Client: The target is a PTS system transporter protein from Lactobacillales: MGEHQISIDVISKNLIFLDKDFNSRNQVLEHIALEALKNEYITNKEDFLQAILAREEEISTAIGYLIAIPHGKTDAAKRPFIAFMRLNKEIAWEANQDEPVKLIFLIGVPESEYVKLHLKFISQLSKKLLDEDFRNKLLKQADTENVYQQLTSIEI

The starting design is a 93-residue minibinder: DDDDDDRERRELERLLPLVYNILKLIFSFFGVDDFDRLRDFFDEFAGKGADEATFEFVASNDDGDRLYVRVRLRRVETDDGVKFIADLDIIVI

Computed backbone of the complex, before any changes:
């Protein structure tokens, strides 16, 4: 039995954040990492953040249409997860680049699964994120339960 | 007319970078740094005014993992005007 069937609990209501008023990428990442630590998805916030930021230096994870998919290679992640954040306003994802972001999918995976699970999660997210109606619905959904239901339609 | 052509070009110019940026993330996991073929494919589609184009390839990494990638781009007329749709299939094989 392969590992291509990832549990639905990869997406958790505890890691869905709506209508936040952050002003920078680093504020977004700090908040998500803190909540991931509190909910025991990661073992160390600073190690996790350092890995995410190192990956951002290699290649920006802002992909257009207000979306970023931060991720990184770290042994701080205890299990696979996807966190989602929607901001109230667009922010610059890179301080010296003008690629606006409002929707963030942060991916955490254990280091032993780094390539395999990141490819799987990015591939499955991309199938939905290329759909304009799916993106527009994420921008407008009113509450966490509705966003959770929309996100679990992604076959991860 | 000219206003409709400008709108279509802006729609296409927004979609193609999205597909390109997703593939850049995926390729970086495989250590593939030859993005010239992807750029050529997108330039060709944008330049020809085609209704549809497909790009397929297989990549391998140093660990022997193989990745199949298919990008299908389509121009679709709708009640709201012309839209562009991208279908992206990425399969570890």
């Amino acid at each position: 039995m392969g590992e291509h069937q990832i549990s639905i609990d990869v997406i958790s209501k505890n890691l869905i954040f709506l209508d936040k008023d952050f002003n920078s990428r680093n504020q977004v990442l700090e908040h998500i990492a803190l909540e991931a630590l509190k909910n025991e998805y990661i073992t160390n916030k600073e190690d996790f953040l350092q890995a995410i930021l190192a990956r951002e230096e290699e290649i920006s994870t802002a992909i257009g249409y207000l979306i970023a998919i931060p991720h990184g290679k770290t042994d701080a992640a205890k299990r696979p997860f996807i966190a989602f954040m929607r901001l109230n306003k667009e922010i610059a994802w890179e301080a010296n680049q003008d690629e606006p972001v409002k929707l963030i999918f942060l991916i955490g995976v254990p280091e032993s699964e780094y390539v395999k699970l990141h490819l799987k999660f990015i591939s499955q997210l991309s199938k939905k994120l290329l759909d304009e109606d799916f993106r527009n619905k994420l921008l407008k959904q009113a509450d966490t339960e509705n966003v959770y239901q929309q996100l679990t339609s992604i076959e991860i | 007319d000219d206003d409709d052509d400008d709108r279509e070009r802006r729609e296409l110019e927004r979609l193609l970078p999205l597909v390109y940026n997703i593939l850049k993330l995926i390729f970086s996991f495989f250590g593939v740094d030859d993005f010239d073929r992807l750029r050529d494919f997108f330039d060709e589609f944008a330049g020809k005014g085609a209704d549809e184009a497909t790009f397929e390839f297989v990549a391998s990494n140093d660990d022997g993992d193989r990745l199949y990638v298919r990008v299908r781009l389509r121009r679709v007329e709708t009640d709201d005007g012309v839209k562009f749709i991208a279908d992206l299939d990425i399969i570890v094989i």

What is the site like?

Consultant: The target offers a loop bearing Ile59, Thr61, Ile63 and Tyr65, and a helical surface bearing Leu119, Ile122 and Leu130, with charged residues such as Arg55 and Lys127 nearby. The binder meets it mainly with its first helix and third strand. All structures and binding effects here are computed, not measured. Each mutant is compared with the parent, the best design so far.

Client: What does p.Pro17Asn + p.Ile26Gly do to the binder?

Consultant: It is predicted to boost binding greatly and becomes the parent. Binder Ile26 rests against target Leu119 and Ile122, whereas Gly26 has no lasting contact. Asn17, like the proline, only grazes target Ile63, and binder Leu88 gains a backbone hydrogen bond to target Lys127. Removing proline may steady the helix, and removing bulk may let it settle, but neither substitution is tested alone.

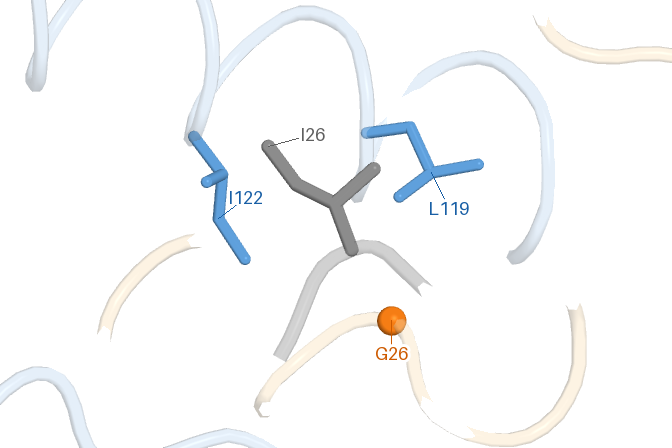
Binder p.Ile26Gly beside target Leu119 and Ile122, with the old side chain gray, the new one orange and target residues blue. Each close-up shows one of several predicted models, with close polar atoms joined by dashes; a bond that most other predictions lack is treated as absent in the text.

Client: And p.Arg14Thr + p.Leu25Phe?

Consultant: Predicted affinity falls sharply. The parent's Leu25 nestles among target Thr61, Ile63, Ile69 and His71, its backbone hydrogen-bonded to Arg55. Phe25 keeps His71 but turns to Ile107, Val109 and Ile122 as the binder moves, suggesting the ring fits poorly in leucine's place. Thr14 hydrogen-bonds to the target's Ile63 backbone, while binder Asn21 loses that bond.

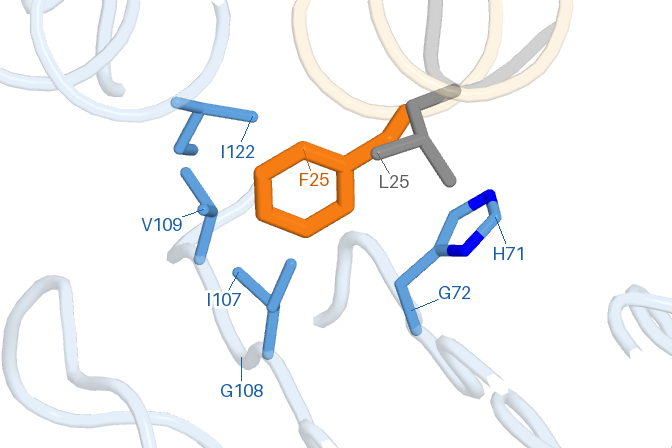
Binder p.Leu25Phe with target His71, Ile107, Val109 and Ile122.

Client: How about p.Arg14Phe + p.Asp65Glu?

Consultant: The pair is predicted to weaken binding severely. Binder Arg14 leans on target Tyr65; Phe14 also reaches Ile63, Leu129 and Leu130, while binder residue 65 stays peripheral. The binder repositions, and its Leu88 loses the bond to target Lys127. The wider hydrophobic contact may come at the expense of the overall fit.

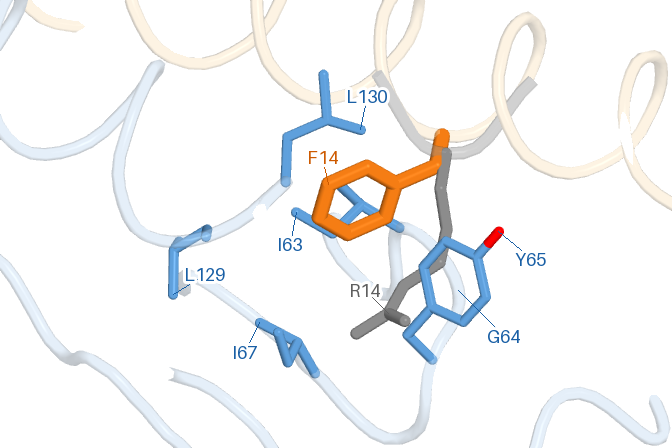
Binder p.Arg14Phe with target Ile63, Tyr65, Leu129 and Leu130.

Client: What comes of p.Leu25Ile + p.Phe27Tyr?

Consultant: A large drop in predicted affinity. Binder Ile25 retains leucine's contacts except target His71. Binder Phe27 only skims target Arg55, whereas Tyr27 hydrogen-bonds to the backbone of Leu119 and Ser123, and binder Phe29 leaves target Val115 and Leu119. Tyrosine may draw the helix into a poorer arrangement, though isoleucine's branching could also matter.

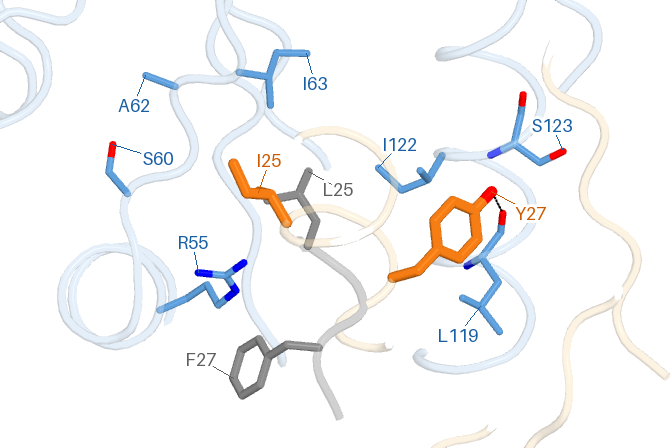
Binder p.Leu25Ile + p.Phe27Tyr with target Arg55, Ile63, Leu119 and Ser123.

Client: And p.Glu11Arg + p.Leu25Pro?

Consultant: These are predicted to diminish binding greatly. No reliable bound arrangement emerges, so the new contacts are unknown. Binder Glu11 is marginal in the parent, but Leu25 is central, and proline, lacking a backbone amide hydrogen, plausibly disrupts the helix there.

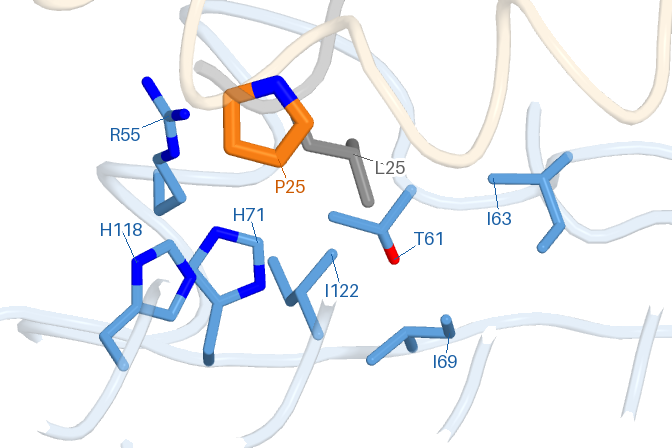
Binder p.Leu25Pro overlaid on the parent's position, near target Arg55, Thr61, Ile69 and His71.

Client: What about p.Glu11Met + p.Leu25Asn?

Consultant: Predicted affinity falls steeply. Binder Asn25 hydrogen-bonds to the backbone of target Ser60 and Ala62 but gives up leucine's contacts with Ile63, Ile69 and His71. Met11 finds no stable partner, and binder Arg14 leaves target Tyr65. The contacts do not settle which substitution is responsible.

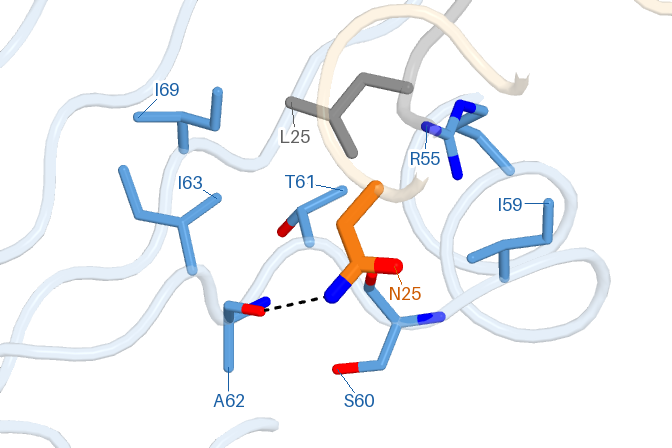
Binder p.Leu25Asn with target Ile59, Ser60, Thr61 and Ala62.

Client: In the strands, what does p.Leu67Arg + p.Ile90Met do?

Consultant: Predicted binding is essentially unchanged, so the parent stays. Binder Arg67 touches target Leu119 as leucine does, presumably through its aliphatic stem. Met90 lies against target Ser123 without Ile90's backbone hydrogen bond. Gains and losses elsewhere may cancel.

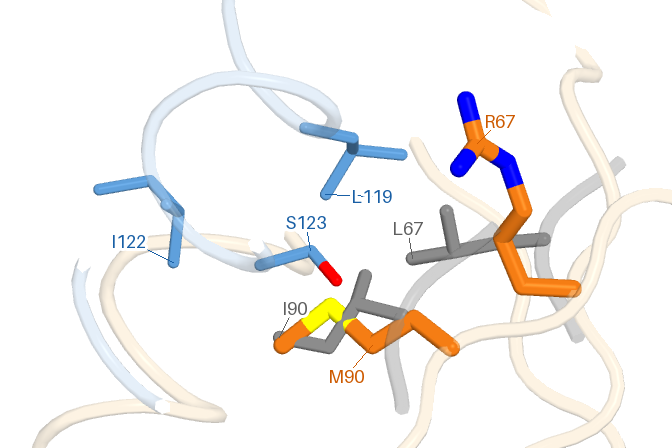
Binder p.Leu67Arg + p.Ile90Met with target Leu119, Ile122 and Ser123.

Client: And p.Lys24Glu + p.Leu67Tyr?

Consultant: This mutant is predicted to weaken binding substantially. Binder Lys24 lies along target Ile59; Glu24 instead forms salt bridges with Arg55 and Lys73. Tyr67 keeps target Leu119. The binder slides, breaking its Asn21 bond to target Ile63, so the charge pairing may pull it from a better position.

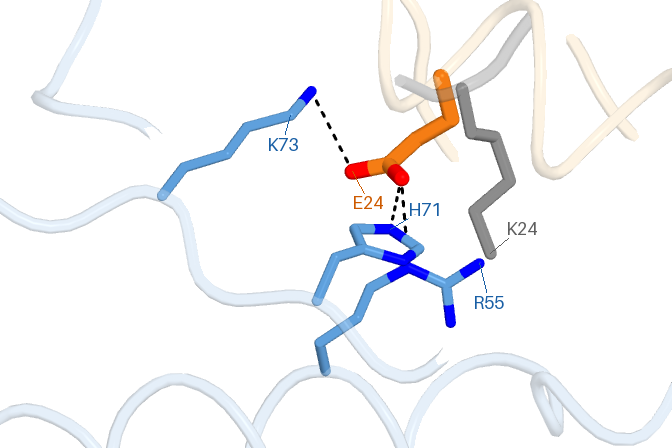
Binder p.Lys24Glu with target Arg55, His71 and Lys73.

Client: What about p.Leu25Asn + p.Phe27Met?

Consultant: Predicted affinity holds about level, and the parent remains. Here binder Asn25 keeps target Ile69, His71 and the backbone bond to Arg55, and hydrogen-bonds to the Ser60 backbone. Met27 stays clear of the target. Position 25 can therefore accept a polar residue in some settings, and asparagine alone does not account for the earlier fall.

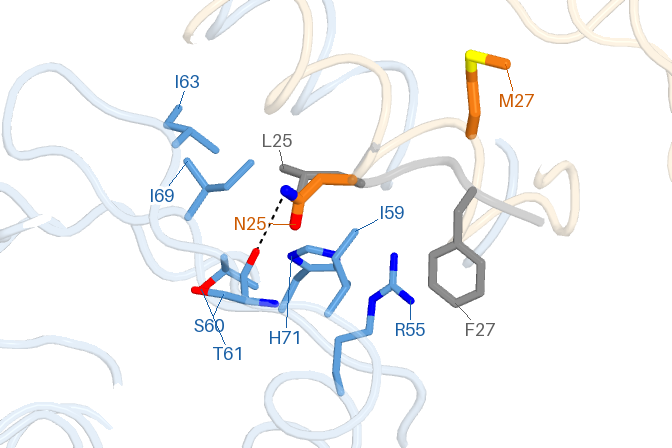
Binder p.Leu25Asn + p.Phe27Met with target Arg55, Ser60, Ile69 and His71.

Client: And p.Arg14Lys + p.Phe27Met?

Consultant: No appreciable change is predicted, and neither is kept. Binder Lys14 leans on target Tyr65 as arginine does, both offering a long, flexible stem. Met27 loses only phenylalanine's faint contact with target Arg55.

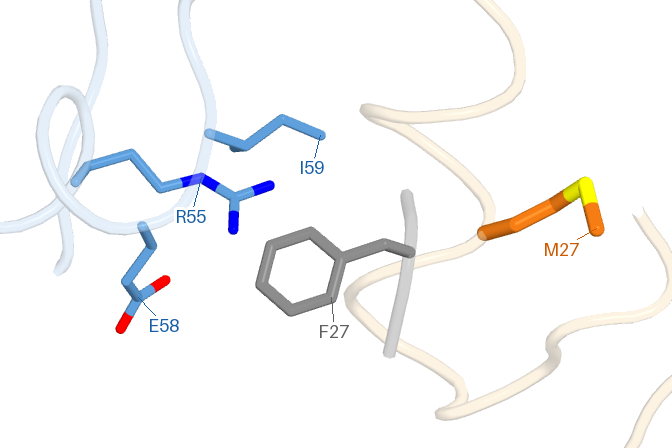
Binder p.Phe27Met near target Arg55, Glu58 and Ile59.

Client: How does p.Leu15Tyr + p.Phe27Lys fare?

Consultant: It is predicted to diminish binding. Both binder positions go from glancing contact to hydrogen bonding: Tyr15 with the backbone of target Leu130, and Lys27 with that of Glu58, while also touching Ile59. These additions do not explain the decline.

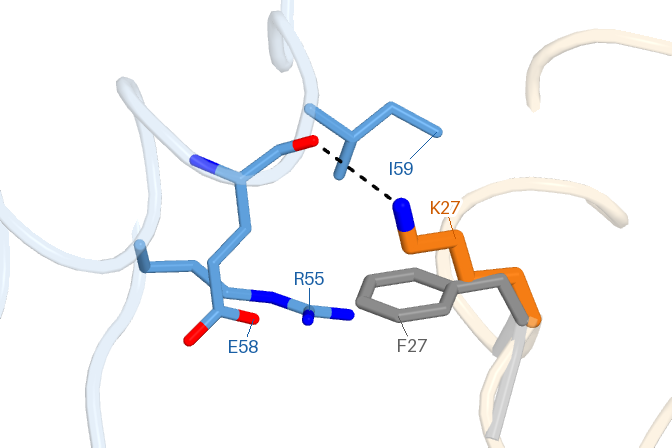
Binder p.Phe27Lys near target Arg55, Glu58 and Ile59.

Client: What about p.Phe29Leu + p.Ile93Asn?

Consultant: This pair is predicted to strengthen binding and becomes the parent. Binder Phe29 touches target Val115 and Leu119; Leu29 keeps Leu119 and fits against Arg55, Tyr114 and His118, perhaps because it is smaller and more adaptable. Asn93 brushes target Lys116, which gains a salt bridge to binder Asp65. Either substitution could contribute.

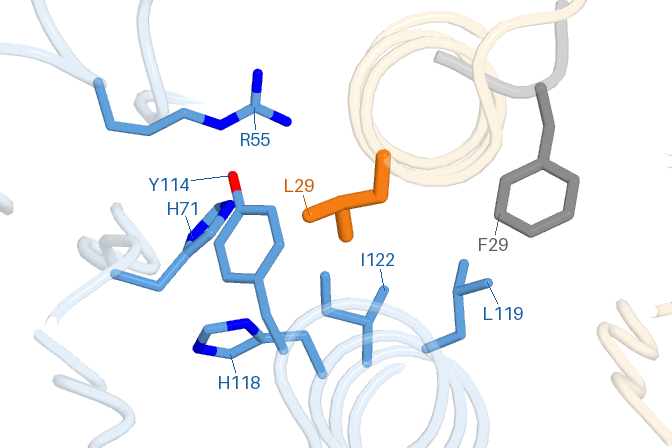
Binder p.Phe29Leu with target Arg55, Tyr114, His118 and Leu119.

Client: From there, p.Gly26Gln + p.Phe30Arg?

Consultant: Predicted affinity falls a long way. Binder Phe30 covers target Leu119, whereas Arg30 holds no contact, and Gln26 merely skirts Leu119, Ile122 and Ser123. The binder shifts, and its Leu29 leaves target Tyr114. This hydrophobic patch probably suits neither added charge nor polar bulk.

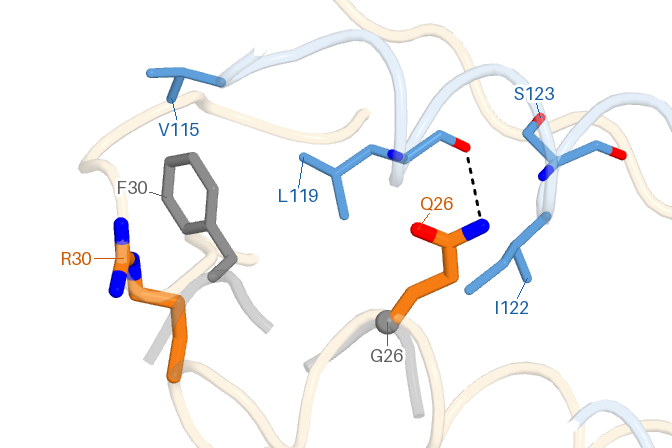
Binder p.Gly26Gln + p.Phe30Arg with target Val115, Leu119, Ile122 and Ser123.

Client: And p.Leu29Glu + p.Ala86Met?

Consultant: Binding is predicted to weaken greatly. Binder Glu29 loses leucine's contacts apart from a trace of target Leu119, and binder Ser28 loses its hydrogen bond to target Arg55. Met86 meets target Leu130 as alanine does. The likelier culprit is glutamate, whose charge is costly to bury.

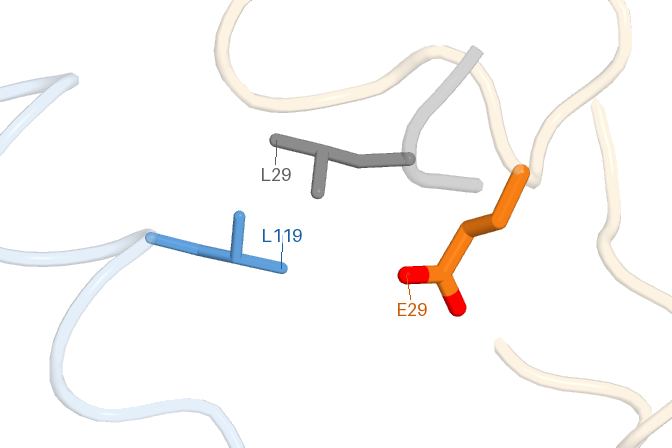
Binder p.Leu29Glu near target Leu119.

Client: What does p.Arg14Lys + p.Leu29Ala do?

Consultant: It lowers predicted affinity. Binder Lys14 retains target Tyr65, but Ala29 scarcely reaches Arg55, Tyr114, His118 and Leu119, which leucine contacts fully. Since Lys14 appears in a neutral mutant earlier, alanine probably leaves this pocket underfilled.

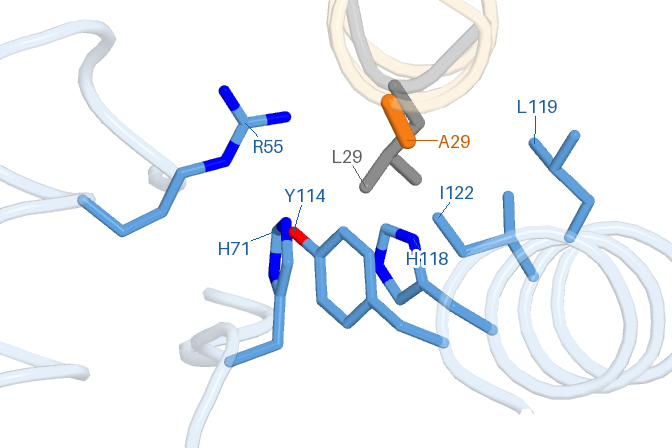
Binder p.Leu29Ala with target Arg55, Tyr114, His118 and Leu119.

Client: And p.Leu25Gly + p.Asp65Asn?

Consultant: Together they are predicted to diminish binding heavily. Binder Gly25 keeps the backbone bond to target Arg55 but loses leucine's contacts with Ile59, Thr61, Ile69 and His71. Neutral Asn65 trades the salt bridge to target Lys116 for contact with Val115. Both losses are plausible causes.

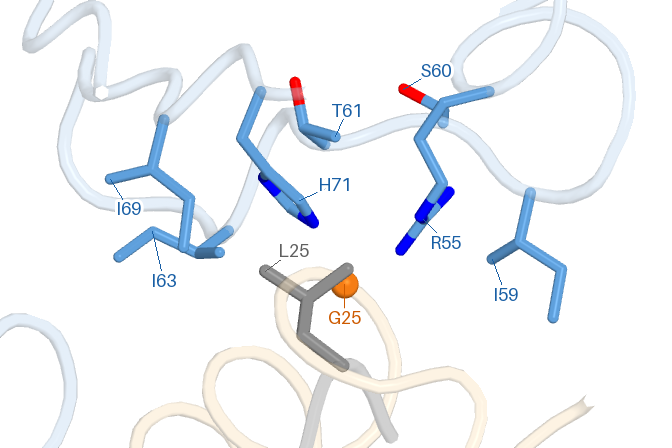
Binder p.Leu25Gly with target Arg55, Ile59, Thr61, Ile69 and His71.

Client: How about p.Arg14Tyr + p.Leu88Met?

Consultant: Predicted affinity hardly moves, so the parent stands. Binder Tyr14 takes over arginine's contact with target Tyr65, so a ring can be tolerated there. Met88 preserves the backbone bond to target Lys127 and adds contact with Leu130, without evident benefit.

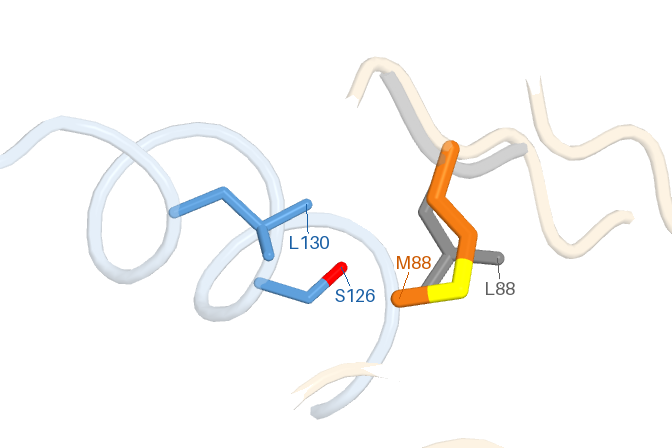
Binder p.Leu88Met with target Ser126 and Leu130.

Client: And p.Asn21Phe + p.Lys24Tyr?

Consultant: The mutant is predicted to weaken binding drastically. Binder Asn21 hydrogen-bonds to the target's Ile63 backbone, which a phenylalanine side chain cannot do. Phe21 meets target Ile69, His71 and Ile107 instead, while Tyr24 exchanges Ile59 for Arg55 and His71. The binder is displaced, plausibly through added bulk and the missing bond.

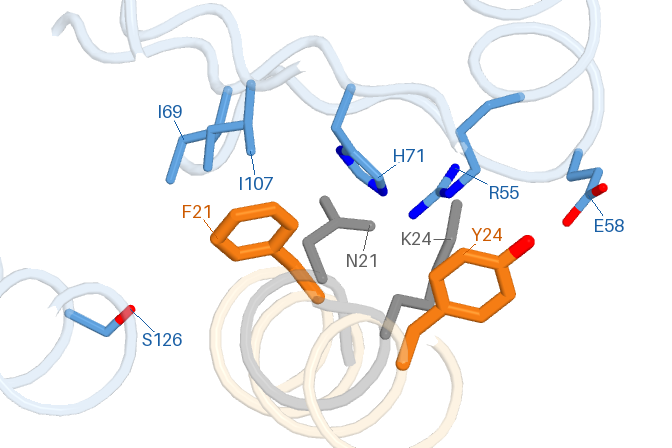
Binder p.Asn21Phe + p.Lys24Tyr with target Arg55, Ile69, His71 and Ile107.

Client: Which design is best overall?

Consultant: The one carrying p.Pro17Asn + p.Ile26Gly + p.Phe29Leu + p.Ile93Asn. Its predicted binding is far stronger than the starting design's, and its interface is confidently modelled, with binder Asn17 now hydrogen-bonding to target Glu99. Its sequence is: DDDDDDRERRELERLLNLVYNILKLGFSLFGVDDFDRLRDFFDEFAGKGADEATFEFVASNDDGDRLYVRVRLRRVETDDGVKFIADLDIIVN

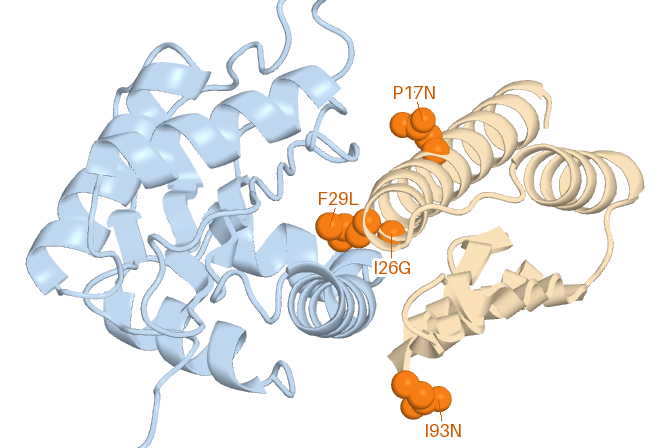
The final complex, with the target pale blue, the binder pale orange and side chains that differ from the start as orange spheres.

Client: So what does this target want from a binder?

Consultant: The predictions favor a helix fitted closely against the target's loop. Binder Leu18 and Ile22 cover target Ile63, Asn21 bonds to its backbone, Lys24 lies along Ile59, and Ser28 bonds to Arg55. Position 25 favors leucine against target Ile69 and His71, though asparagine can serve. Position 29 favors a medium hydrophobic side chain, beside Phe30 on target Leu119 and a minimal residue at 26. Binder position 14 accepts arginine, lysine or tyrosine against target Tyr65.

On the strands, the favored design pairs binder Asp65 and Asp89 with target Lys116 and Lys127, and makes backbone bonds from Leu88 and Ile90 to target Lys127 and Ser123.

The substitutions come in pairs, so individual blame is an inference, but the predictions argue against proline within the helix, rings at binder positions 21 and 25, charge at 29 or 30, and shrinking 25 or 29 too far. They also disfavor new contacts that move the binder off its established ones.